# Side-chain swaps in a nanobody against a Streptomyces STAS domain

The nanobody covers a largely helical face of a STAS domain-containing protein from Streptomyces, where hydrophobic side chains lie beside polar and acidic loops.

Target: MESPKVTVRSDADGVYVVSCAGEFDQDTIGELGTICARLDSGAKLLVLDVKNVAFADSSFLNTLIRLRNTRPLVLEGPLPDQLSRLLTLTGALGLFEMRDDDAQAS

Starting nanobody: QVQLVEYGGGSVQAGGYLRLSCVASGSLASNNVRGWYRQAPGKERELVASILSNGVAIYADSVKGRFTISRDNAKNTVYLQMNSLKPEDTAVYYCAALEFTPRSRDYWGQGTQVTVSS

The predicted pose of the binder on its target:
């Protein structure tokens, strides 16, 4: 069983990047919520890096929706397949602004 | 092992209303997501609405303001109130129970026909 890991870094512009790795369910999601609640709640941006999420259930989705509803939020992908399935089947994918680390075509 | 049964489909004139219900038998994970999906002839199955175990609902844009999803966890039942029906709502409506556990199982009902005539 892969233990969840949540790490935070801040950028100079008040952007916080929260990186999620491992398995997130109702028993393990609490730390993410707590960490995000302690960040500055002003007009700053929260970037949730989800590329290393190995498993997520509906409790993870509930947390994402709550964060989206209370502060500016962007998800940084690419979305892992299991998380993509969760968001697609529930209809939640369109609720979130997405960010990928794509090089500009030139 | 889990069975879902839809009730309440039928025919109605445009502007009318229907209420669908979906009863689940068997054991579902407590954080299951319930939803309604529909499929019209020649089209892919599409989400209509989903509802999380805590009551948070998500709707397709085409039904917002007209349809309401709700759930009664004690009865393992989910409902879809469909108001201001349009001919474009004509489809087979399926209920679903989605478990996001290590087993990650999806359960689907048999479908119920909704026909909206102009």
């Amino acid at each position: 069983m892969e233990s969840p890991k949540v790490t935070v870094r801040s950028d100079a512009d008040g952007v916080y990047v929260v990186s999620c790795a491992g398995e997130f369910d109702q028993d393990t999601i609490g730390e993410l919520g707590t960490i995000c609640a302690r960040l500055d709640s002003g007009a700053k941006l929260l970037v949730l890096d989800v590329k290393n999420v190995a498993f997520a259930d509906s409790s993870f989705l509930n947390t994402l929706i709550r964060l989206r509803n209370t502060r500016p939020l962007v998800l940084e992908g690419p979305l892992p397949d299991q998380l993509s399935r969760l968001l697609t089947l529930t209809g939640a994918l369109g609720l979130f602004e997405m960010r990928d680390d794509d090089a500009q075509a030139s | 092992q889990v069975q879902l049964v839809e009730y309440g489909g039928g025919s109605v004139q445009a502007g009318g209303y229907l209420r669908l219900s979906c009863v689940a038998s068997g054991s579902l994970a407590s954080n299951n997501v319930r939803g309604w999906y529909r499929q019209a002839p020649g089209k892919e199955r599409e989400l209509v609405a989903s509802i999380l175990s805590n009551g948070v609902a998500i709707y397709a844009d085409s039904v917002k303001g007209r349809f309401t999803i709700s759930r009664d966890n004690a009865k393992n039942t989910v409902y879809l109130q469909m108001n201001s029906l349009k001919p474009e709502d004509t489809a087979v409506y399926y209920c679903a129970a989605l478990e996001f556990t290590p087993r990650s199982r999806d359960y689907w009902g048999q479908g119920t026909q909704v026909t909206v005539s102009s």

All structures and binding effects here are computed, with each verdict resting on a structure prediction model's assessment of the interface. Numbering is sequential along each chain, not an antibody scheme. Swaps are always in the nanobody, and each mutant is built on and compared with the reference, the best design so far.

## Leu52Tyr

CDR2's Leu52 rests against target Leu61 and Asn62. With tyrosine there, predicted binding is much weaker. The model cannot place the nanobody reliably, perhaps because the ring lacks room.

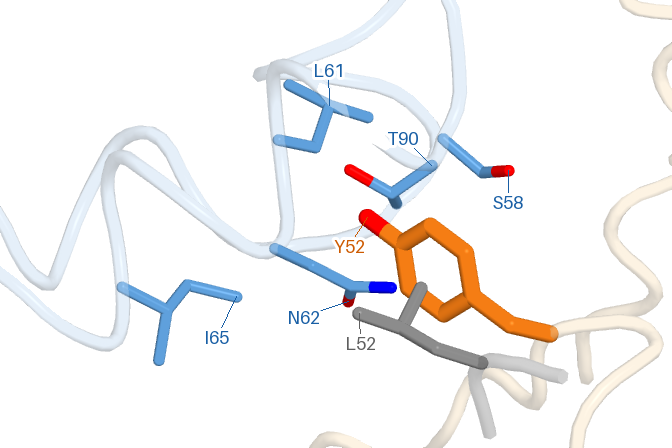
Leu52Tyr near target Leu61, Asn62 and Ile65, with the old side chain gray, the new one orange and target residues blue. These views use one predicted model apiece and draw its polar contacts as dashes; the text goes by what most predictions agree on, which may be fewer bonds.

## Ile58Thr + Thr101Phe + Asp106Ser

CDR2's Ile58 contacts target Gly91, Ala92 and Leu95. In CDR3, Thr101 grazes target Phe55 and Asp106 pairs with target Arg85. This mutant is predicted to bind far worse. Phe101 gains contacts around target Phe55, but Thr58 keeps only Gly91 and the salt bridge disappears. Either loss could matter.

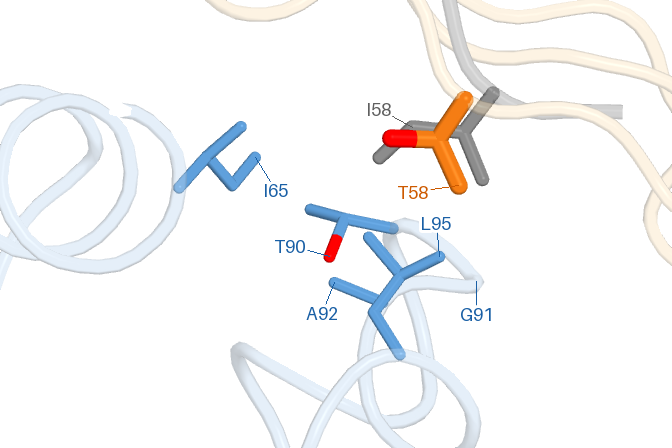
Ile58Thr beside target Gly91, Ala92 and Leu95.

## Glu99Ser

CDR3's Glu99 has no lasting partner on the target. Serine is expected to enhance affinity, so this becomes the reference. Ser99 only brushes target Asp57, while neighboring Phe100 gains a backbone hydrogen bond to target Gln82. Removing a negative charge near Asp57 may let the loop settle.

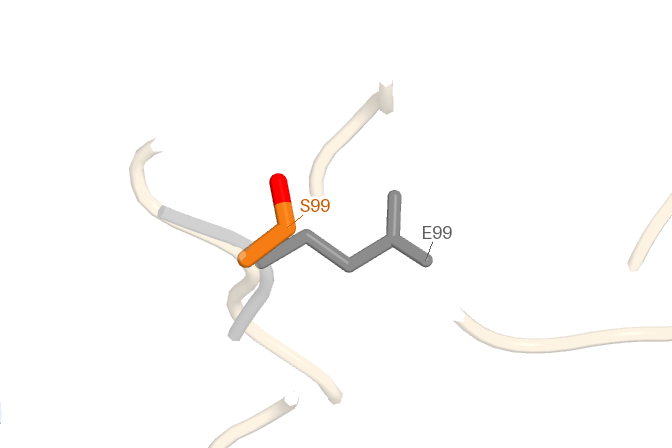
Glu99Ser, with no target residue close enough to draw.

## Asn31Ser + Ile58Ser + Leu98Trp

CDR1's Asn31 hydrogen-bonds to target Asp57 and Ser58. Nanobody Ile58 lies against target Thr90, Gly91, Ala92 and Leu95, and CDR3's Leu98 against target Leu89. The mutant comes out far behind in the prediction. No dependable complex emerges, so the responsible swap is unclear.

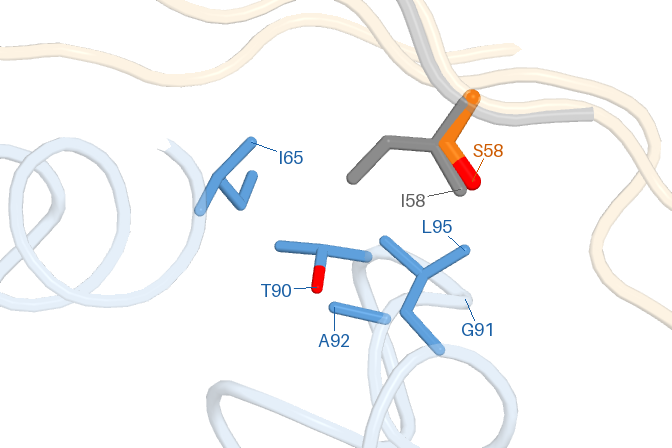
Ile58Ser near target Gly91, Ala92 and Leu95, with the mutant overlaid on the earlier pose.

## Leu52Tyr with Ser99 present

Leu52 now touches target Leu61. Tyrosine is again expected to reduce affinity sharply. It reaches target Leu61 and Ile65 and hydrogen-bonds to Thr90, but nanobody Leu47 and Ser50 lose their packing against Thr90, and Asn31 trades target Asp57 for other partners. Fitting the ring seems to disturb its surroundings.

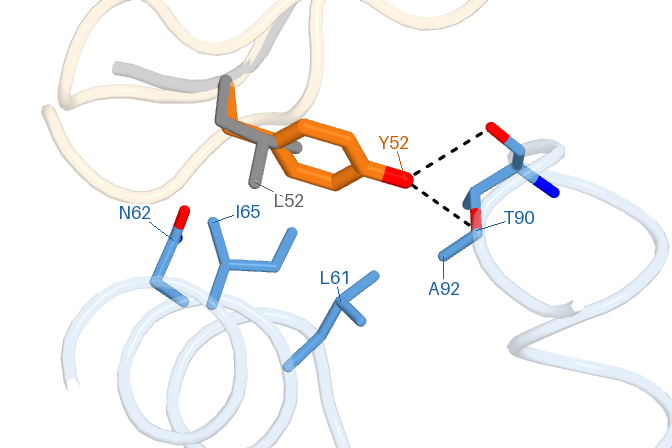
Leu52Tyr near target Leu61, Ile65 and Thr90, with the old nanobody overlaid on the new pose.

## Ser30Pro + Asn31Ile + Val56Thr

CDR1's Ser30 skims target Gln26, Asn31 bonds to target Asp57 and Ser58, and CDR2's Val56 lightly meets target Asn62 and Ile65. Predicted binding is weaker. Thr56 sits against Ile65, but Pro30 and Ile31 disengage. Losing the hydrogen-bonding amide of Asn31 is a plausible cause.

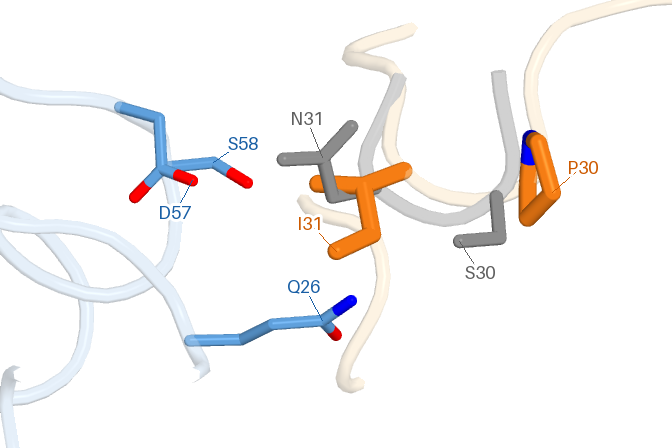
Asn31Ile and Ser30Pro near target Gln26, Asp57 and Ser58.

## Leu52Tyr + Ile58Ser + Thr101Ser

Leu52 contacts target Leu61, Ile58 covers target Thr90, Gly91, Ala92 and Leu95, and Thr101 meets target Phe55. The combination is predicted to bind better and becomes the reference.

The pose shifts. Tyr52 nestles among target Leu61, Ile65, Ala92 and Leu95 and hydrogen-bonds to the backbone of Thr90 and Ala92. Nanobody Ser58 bonds to the target's Gly91 backbone, while Ser101 makes only light contact. Tyrosine alone falls far behind on the same background, so its companions matter. Most likely, shrinking Ile58 frees room for the ring, though Thr101Ser may contribute.

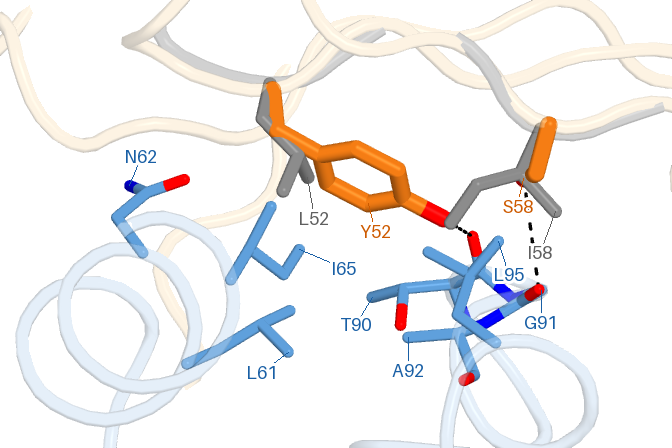
Leu52Tyr and Ile58Ser near target Leu61, Ile65, Ala92 and Leu95, with the old nanobody overlaid on the new pose.

## Asn31Arg

Asn31 lies against target Ser59, and its backbone bonds to target Ser58 and Asn62. Arginine is expected to reduce affinity greatly. The model finds no trustworthy placement, suggesting that this spot cannot accommodate a long, charged side chain.

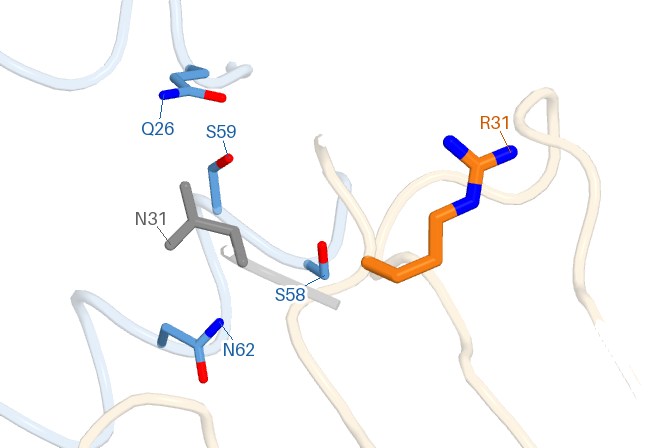
Asn31Arg near target Ser58, Ser59 and Asn62, with the mutant overlaid on the earlier pose.

## Tyr52Leu + Ser58Ile + Pro102Arg

Tyr52 fills the patch between target Leu61 and Leu95, nanobody Ser58 bonds to target Gly91, and CDR3's Pro102 leans on target Phe55. Predicted binding is much weaker. Arg102 gains a salt bridge to target Glu23, but the tyrosine's hydrogen bonds vanish, as do backbone bonds from Asn31 and Ser53 to target Asn62. Undoing the CDR2 pair probably outweighs the new bridge.

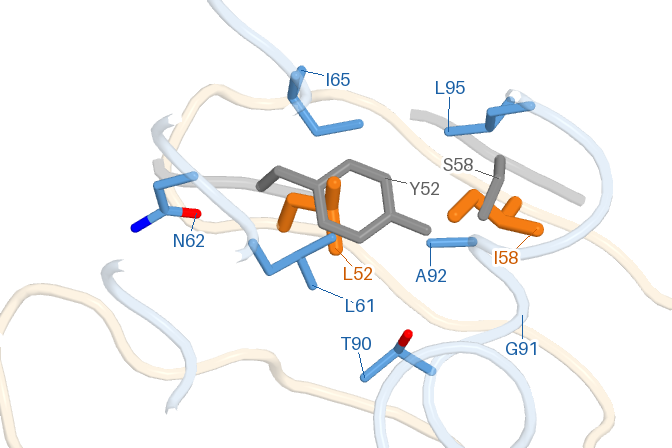
Tyr52Leu and Ser58Ile near target Leu61, Ile65, Gly91 and Leu95.

## Ala29Asn + Pro102Lys

CDR1's Ala29 makes no persistent target contact, and Pro102 touches target Phe55. This mutant comes out ahead in the prediction and becomes the reference. Asn29 hydrogen-bonds to target Gln26, while Lys102 keeps the Phe55 contact and pairs with target Glu23. Lysine suits that neighborhood, offering a greasy stem and a positive tip, but either swap could supply the gain.

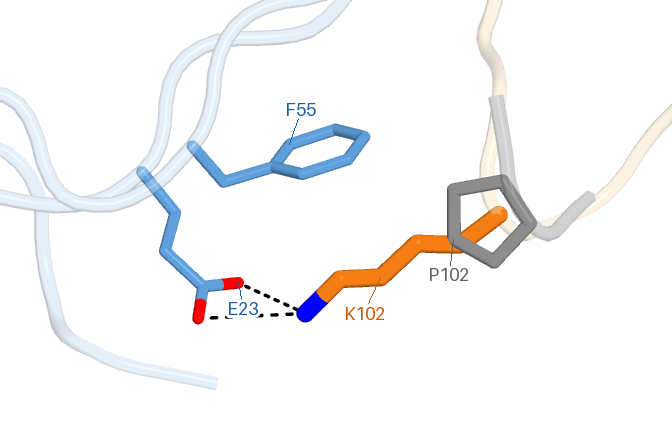
Pro102Lys beside target Glu23 and Phe55.

## Asn54Asp + Val56Ala + Ser104Asp

CDR2's Asn54 grazes target Ile65, Arg66 and Asn69, Val56 rests on Ile65, and CDR3's Ser104 has no regular partner. Predicted binding is about unchanged, so the reference stays. Asp54 bonds to Asn69, Ala56 loosens its contact with Ile65, and Asp104 remains free. Small effects may cancel.

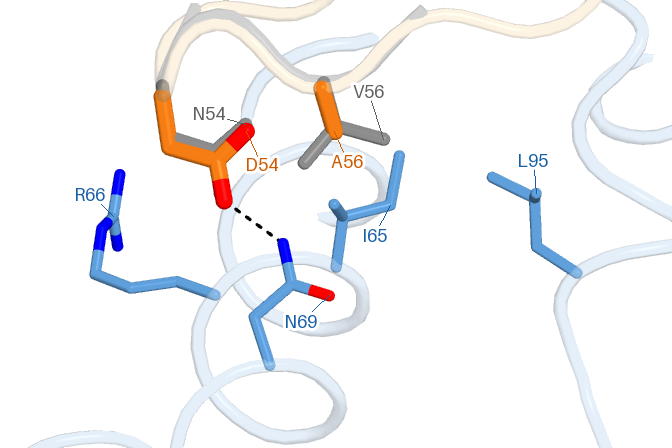
Asn54Asp and Val56Ala near target Ile65, Arg66 and Asn69.

## Asn54Asp

Here only Asn54, loosely touching target Ile65, Arg66 and Asn69, is swapped. The prediction comes out roughly level. The bond to Asn69 reappears, but nanobody Asn31 loses a bond to target Asn62, possibly an even trade.

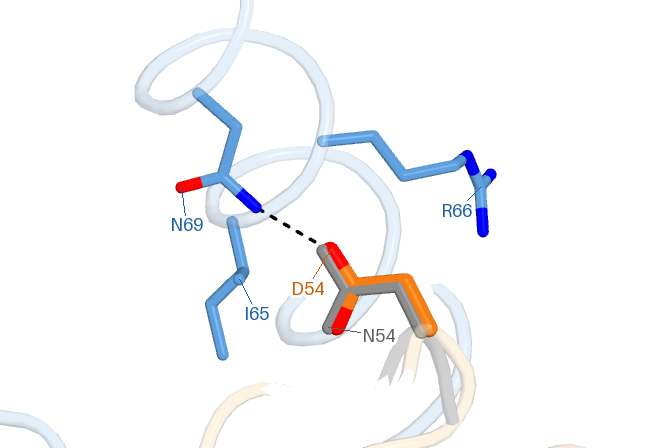
Asn54Asp beside target Ile65, Arg66 and Asn69.

## Asn29Asp + Tyr52Ser + Arg103Tyr

Asn29 bonds to target Gln26, Tyr52 occupies the hydrophobic patch, and CDR3's Arg103 forms salt bridges with target Asp25 and Asp27. The mutant is predicted to bind far worse. Asp29 loses the hydrogen bond, Ser52 scarcely reaches the target, and Tyr103 touches target Met1 instead of the aspartates. Any of these losses could contribute.

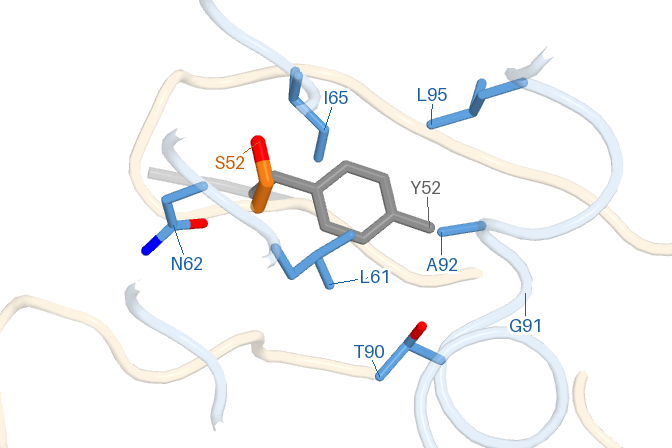
Tyr52Ser near target Leu61, Ile65, Ala92 and Leu95.

## Ala57Thr

CDR2's Ala57 has no sustained contact with the target. Threonine is expected to leave affinity much the same. It merely brushes target Leu95, consistent with a peripheral position.

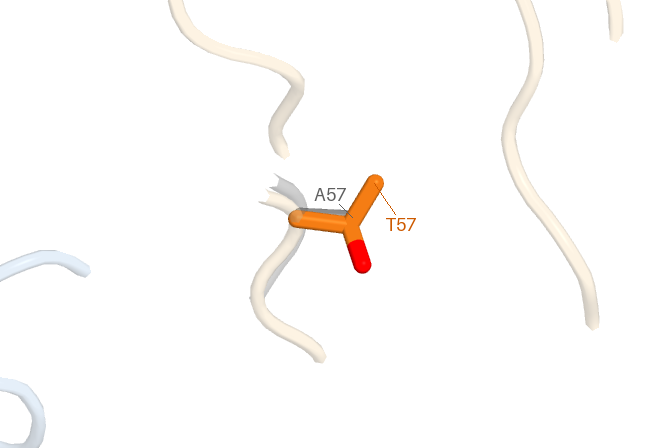
Ala57Thr, with no target residue near enough to show.

## Val56Ala + Ser104Asp + Arg105Lys

Val56 touches target Ile65, while CDR3's Ser104 and Arg105 lack stable partners. Predicted binding holds about steady. Ala56 skims target Ile65 and Asn69, Asp104 skims target Gln26, and Lys105 stays unengaged. These positions appear to bear little load.

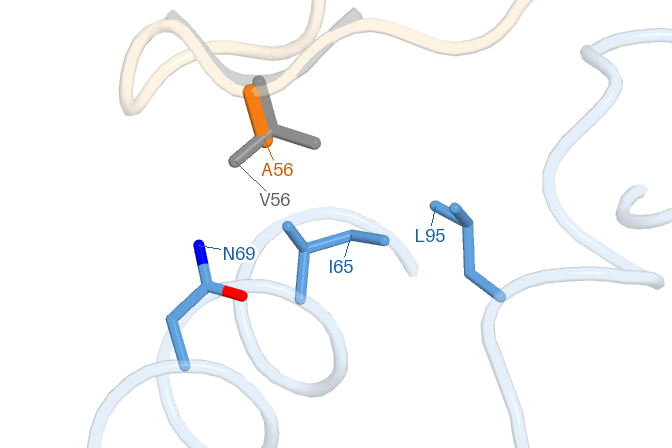
Val56Ala near target Ile65, Asn69 and Leu95.

## Asn31Ile + Val33Ile + Leu98Trp

Asn31 engages target Ser58, Ser59 and Asn62, CDR1's Val33 sits against target Thr90, and Leu98 grazes target Ser58. The mutant falls far behind in the prediction. The nanobody docks differently, with Ile33 at target Pro72, Trp98 at target Lys44 and Ile31 unpaired. Added bulk and lost hydrogen bonding may both spoil the original fit.

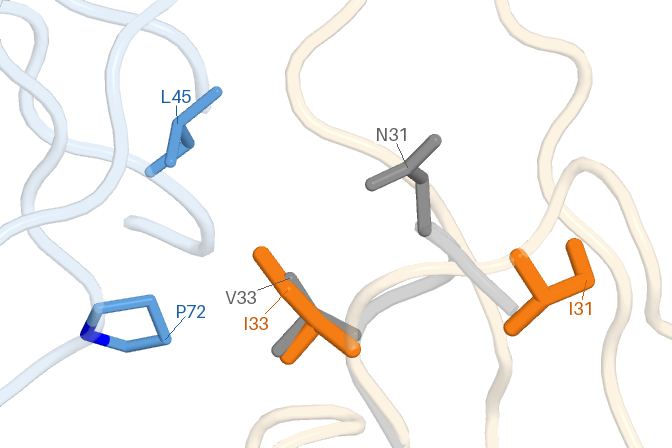
Asn31Ile and Val33Ile with target Leu45 and Pro72, the old nanobody overlaid on the new pose.

## Val33Leu + Tyr52Glu + Ser58Arg

Val33 contacts target Thr90, Tyr52 lies in the hydrophobic patch, and nanobody Ser58 bonds to target Gly91. These swaps are expected to reduce affinity severely. No credible pose results, perhaps because burying charges among hydrophobic residues is costly.

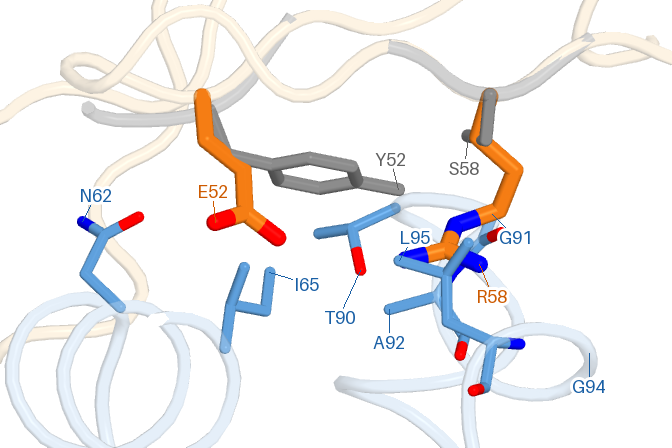
Tyr52Glu and Ser58Arg near target Ile65, Gly91 and Leu95, with the mutant overlaid on the earlier pose.

## Tyr52Met + Ser53Thr

Tyr52 bonds to the backbone of target Thr90, Gly91 and Ala92, and CDR2's Ser53 bonds to target Asn62. Predicted binding is far weaker. The pose shifts, bringing Met52 to target Pro72 and Glu97, and Thr53 to Glu97. Methionine cannot replace the tyrosine's hydroxyl, though threonine's extra methyl may also interfere.

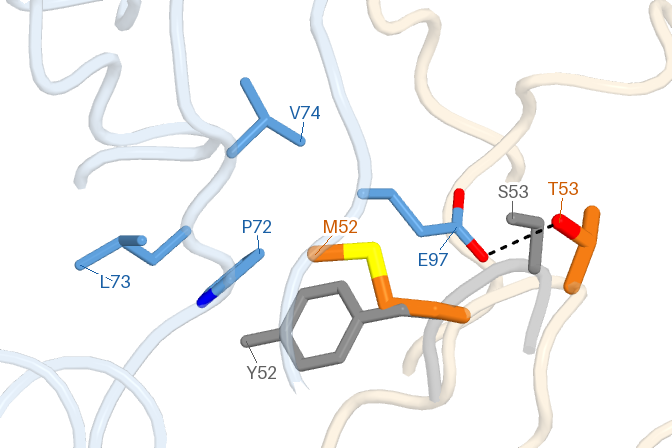
Tyr52Met and Ser53Thr near target Pro72 and Glu97, with the old nanobody overlaid on the new pose.

## The best design and what this target wants

The best design carries Ala29Asn + Leu52Tyr + Ile58Ser + Glu99Ser + Thr101Ser + Pro102Lys. It is predicted to bind far better than the start, with a confidently modelled interface.

Final nanobody: QVQLVEYGGGSVQAGGYLRLSCVASGSLNSNNVRGWYRQAPGKERELVASIYSNGVASYADSVKGRFTISRDNAKNTVYLQMNSLKPEDTAVYYCAALSFSKRSRDYWGQGTQVTVSS

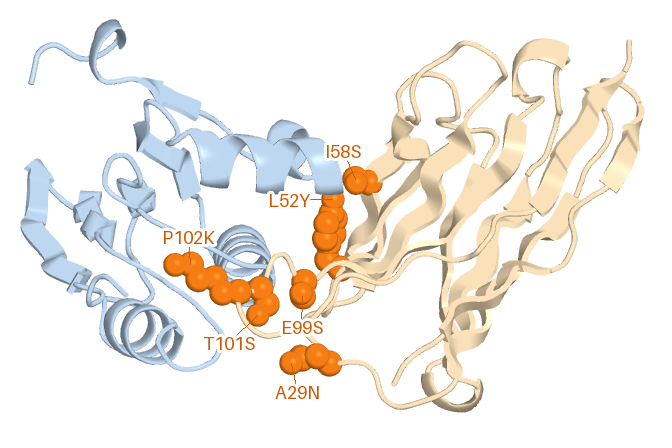
The final complex, with the target pale blue, the nanobody pale orange and changed side chains as orange spheres.

The predictions favor tyrosine at nanobody position 52, filling the patch of target Leu61, Ile65, Ala92 and Leu95 while hydrogen-bonding to the adjacent backbone. It is favored only alongside serines at 58 and 101, with 58 the likelier partner. Nanobody Val33 and Phe100 supply further hydrophobic contact around target Thr90, and Tyr37 and Ser50 bond to the backbone there.

Around that core, the predictions favor compact polar residues in the nanobody: Asn29 at target Gln26, Asn31 and Ser53 at target Asn62, and Ser99 at target Ser58. In the best design, Lys102 and Arg103 meet the target's acidic Glu23, Asp25 and Asp27 with positive charge. Nanobody positions 54, 56, 57, 104 and 105 tolerate the modest swaps tried.

The predictions argue against glutamate at 99, replacing Asn31, or giving up Tyr52 once serine sits at 58. Larger residues at 33 and 98 also look risky, although they appear only in combination with other swaps.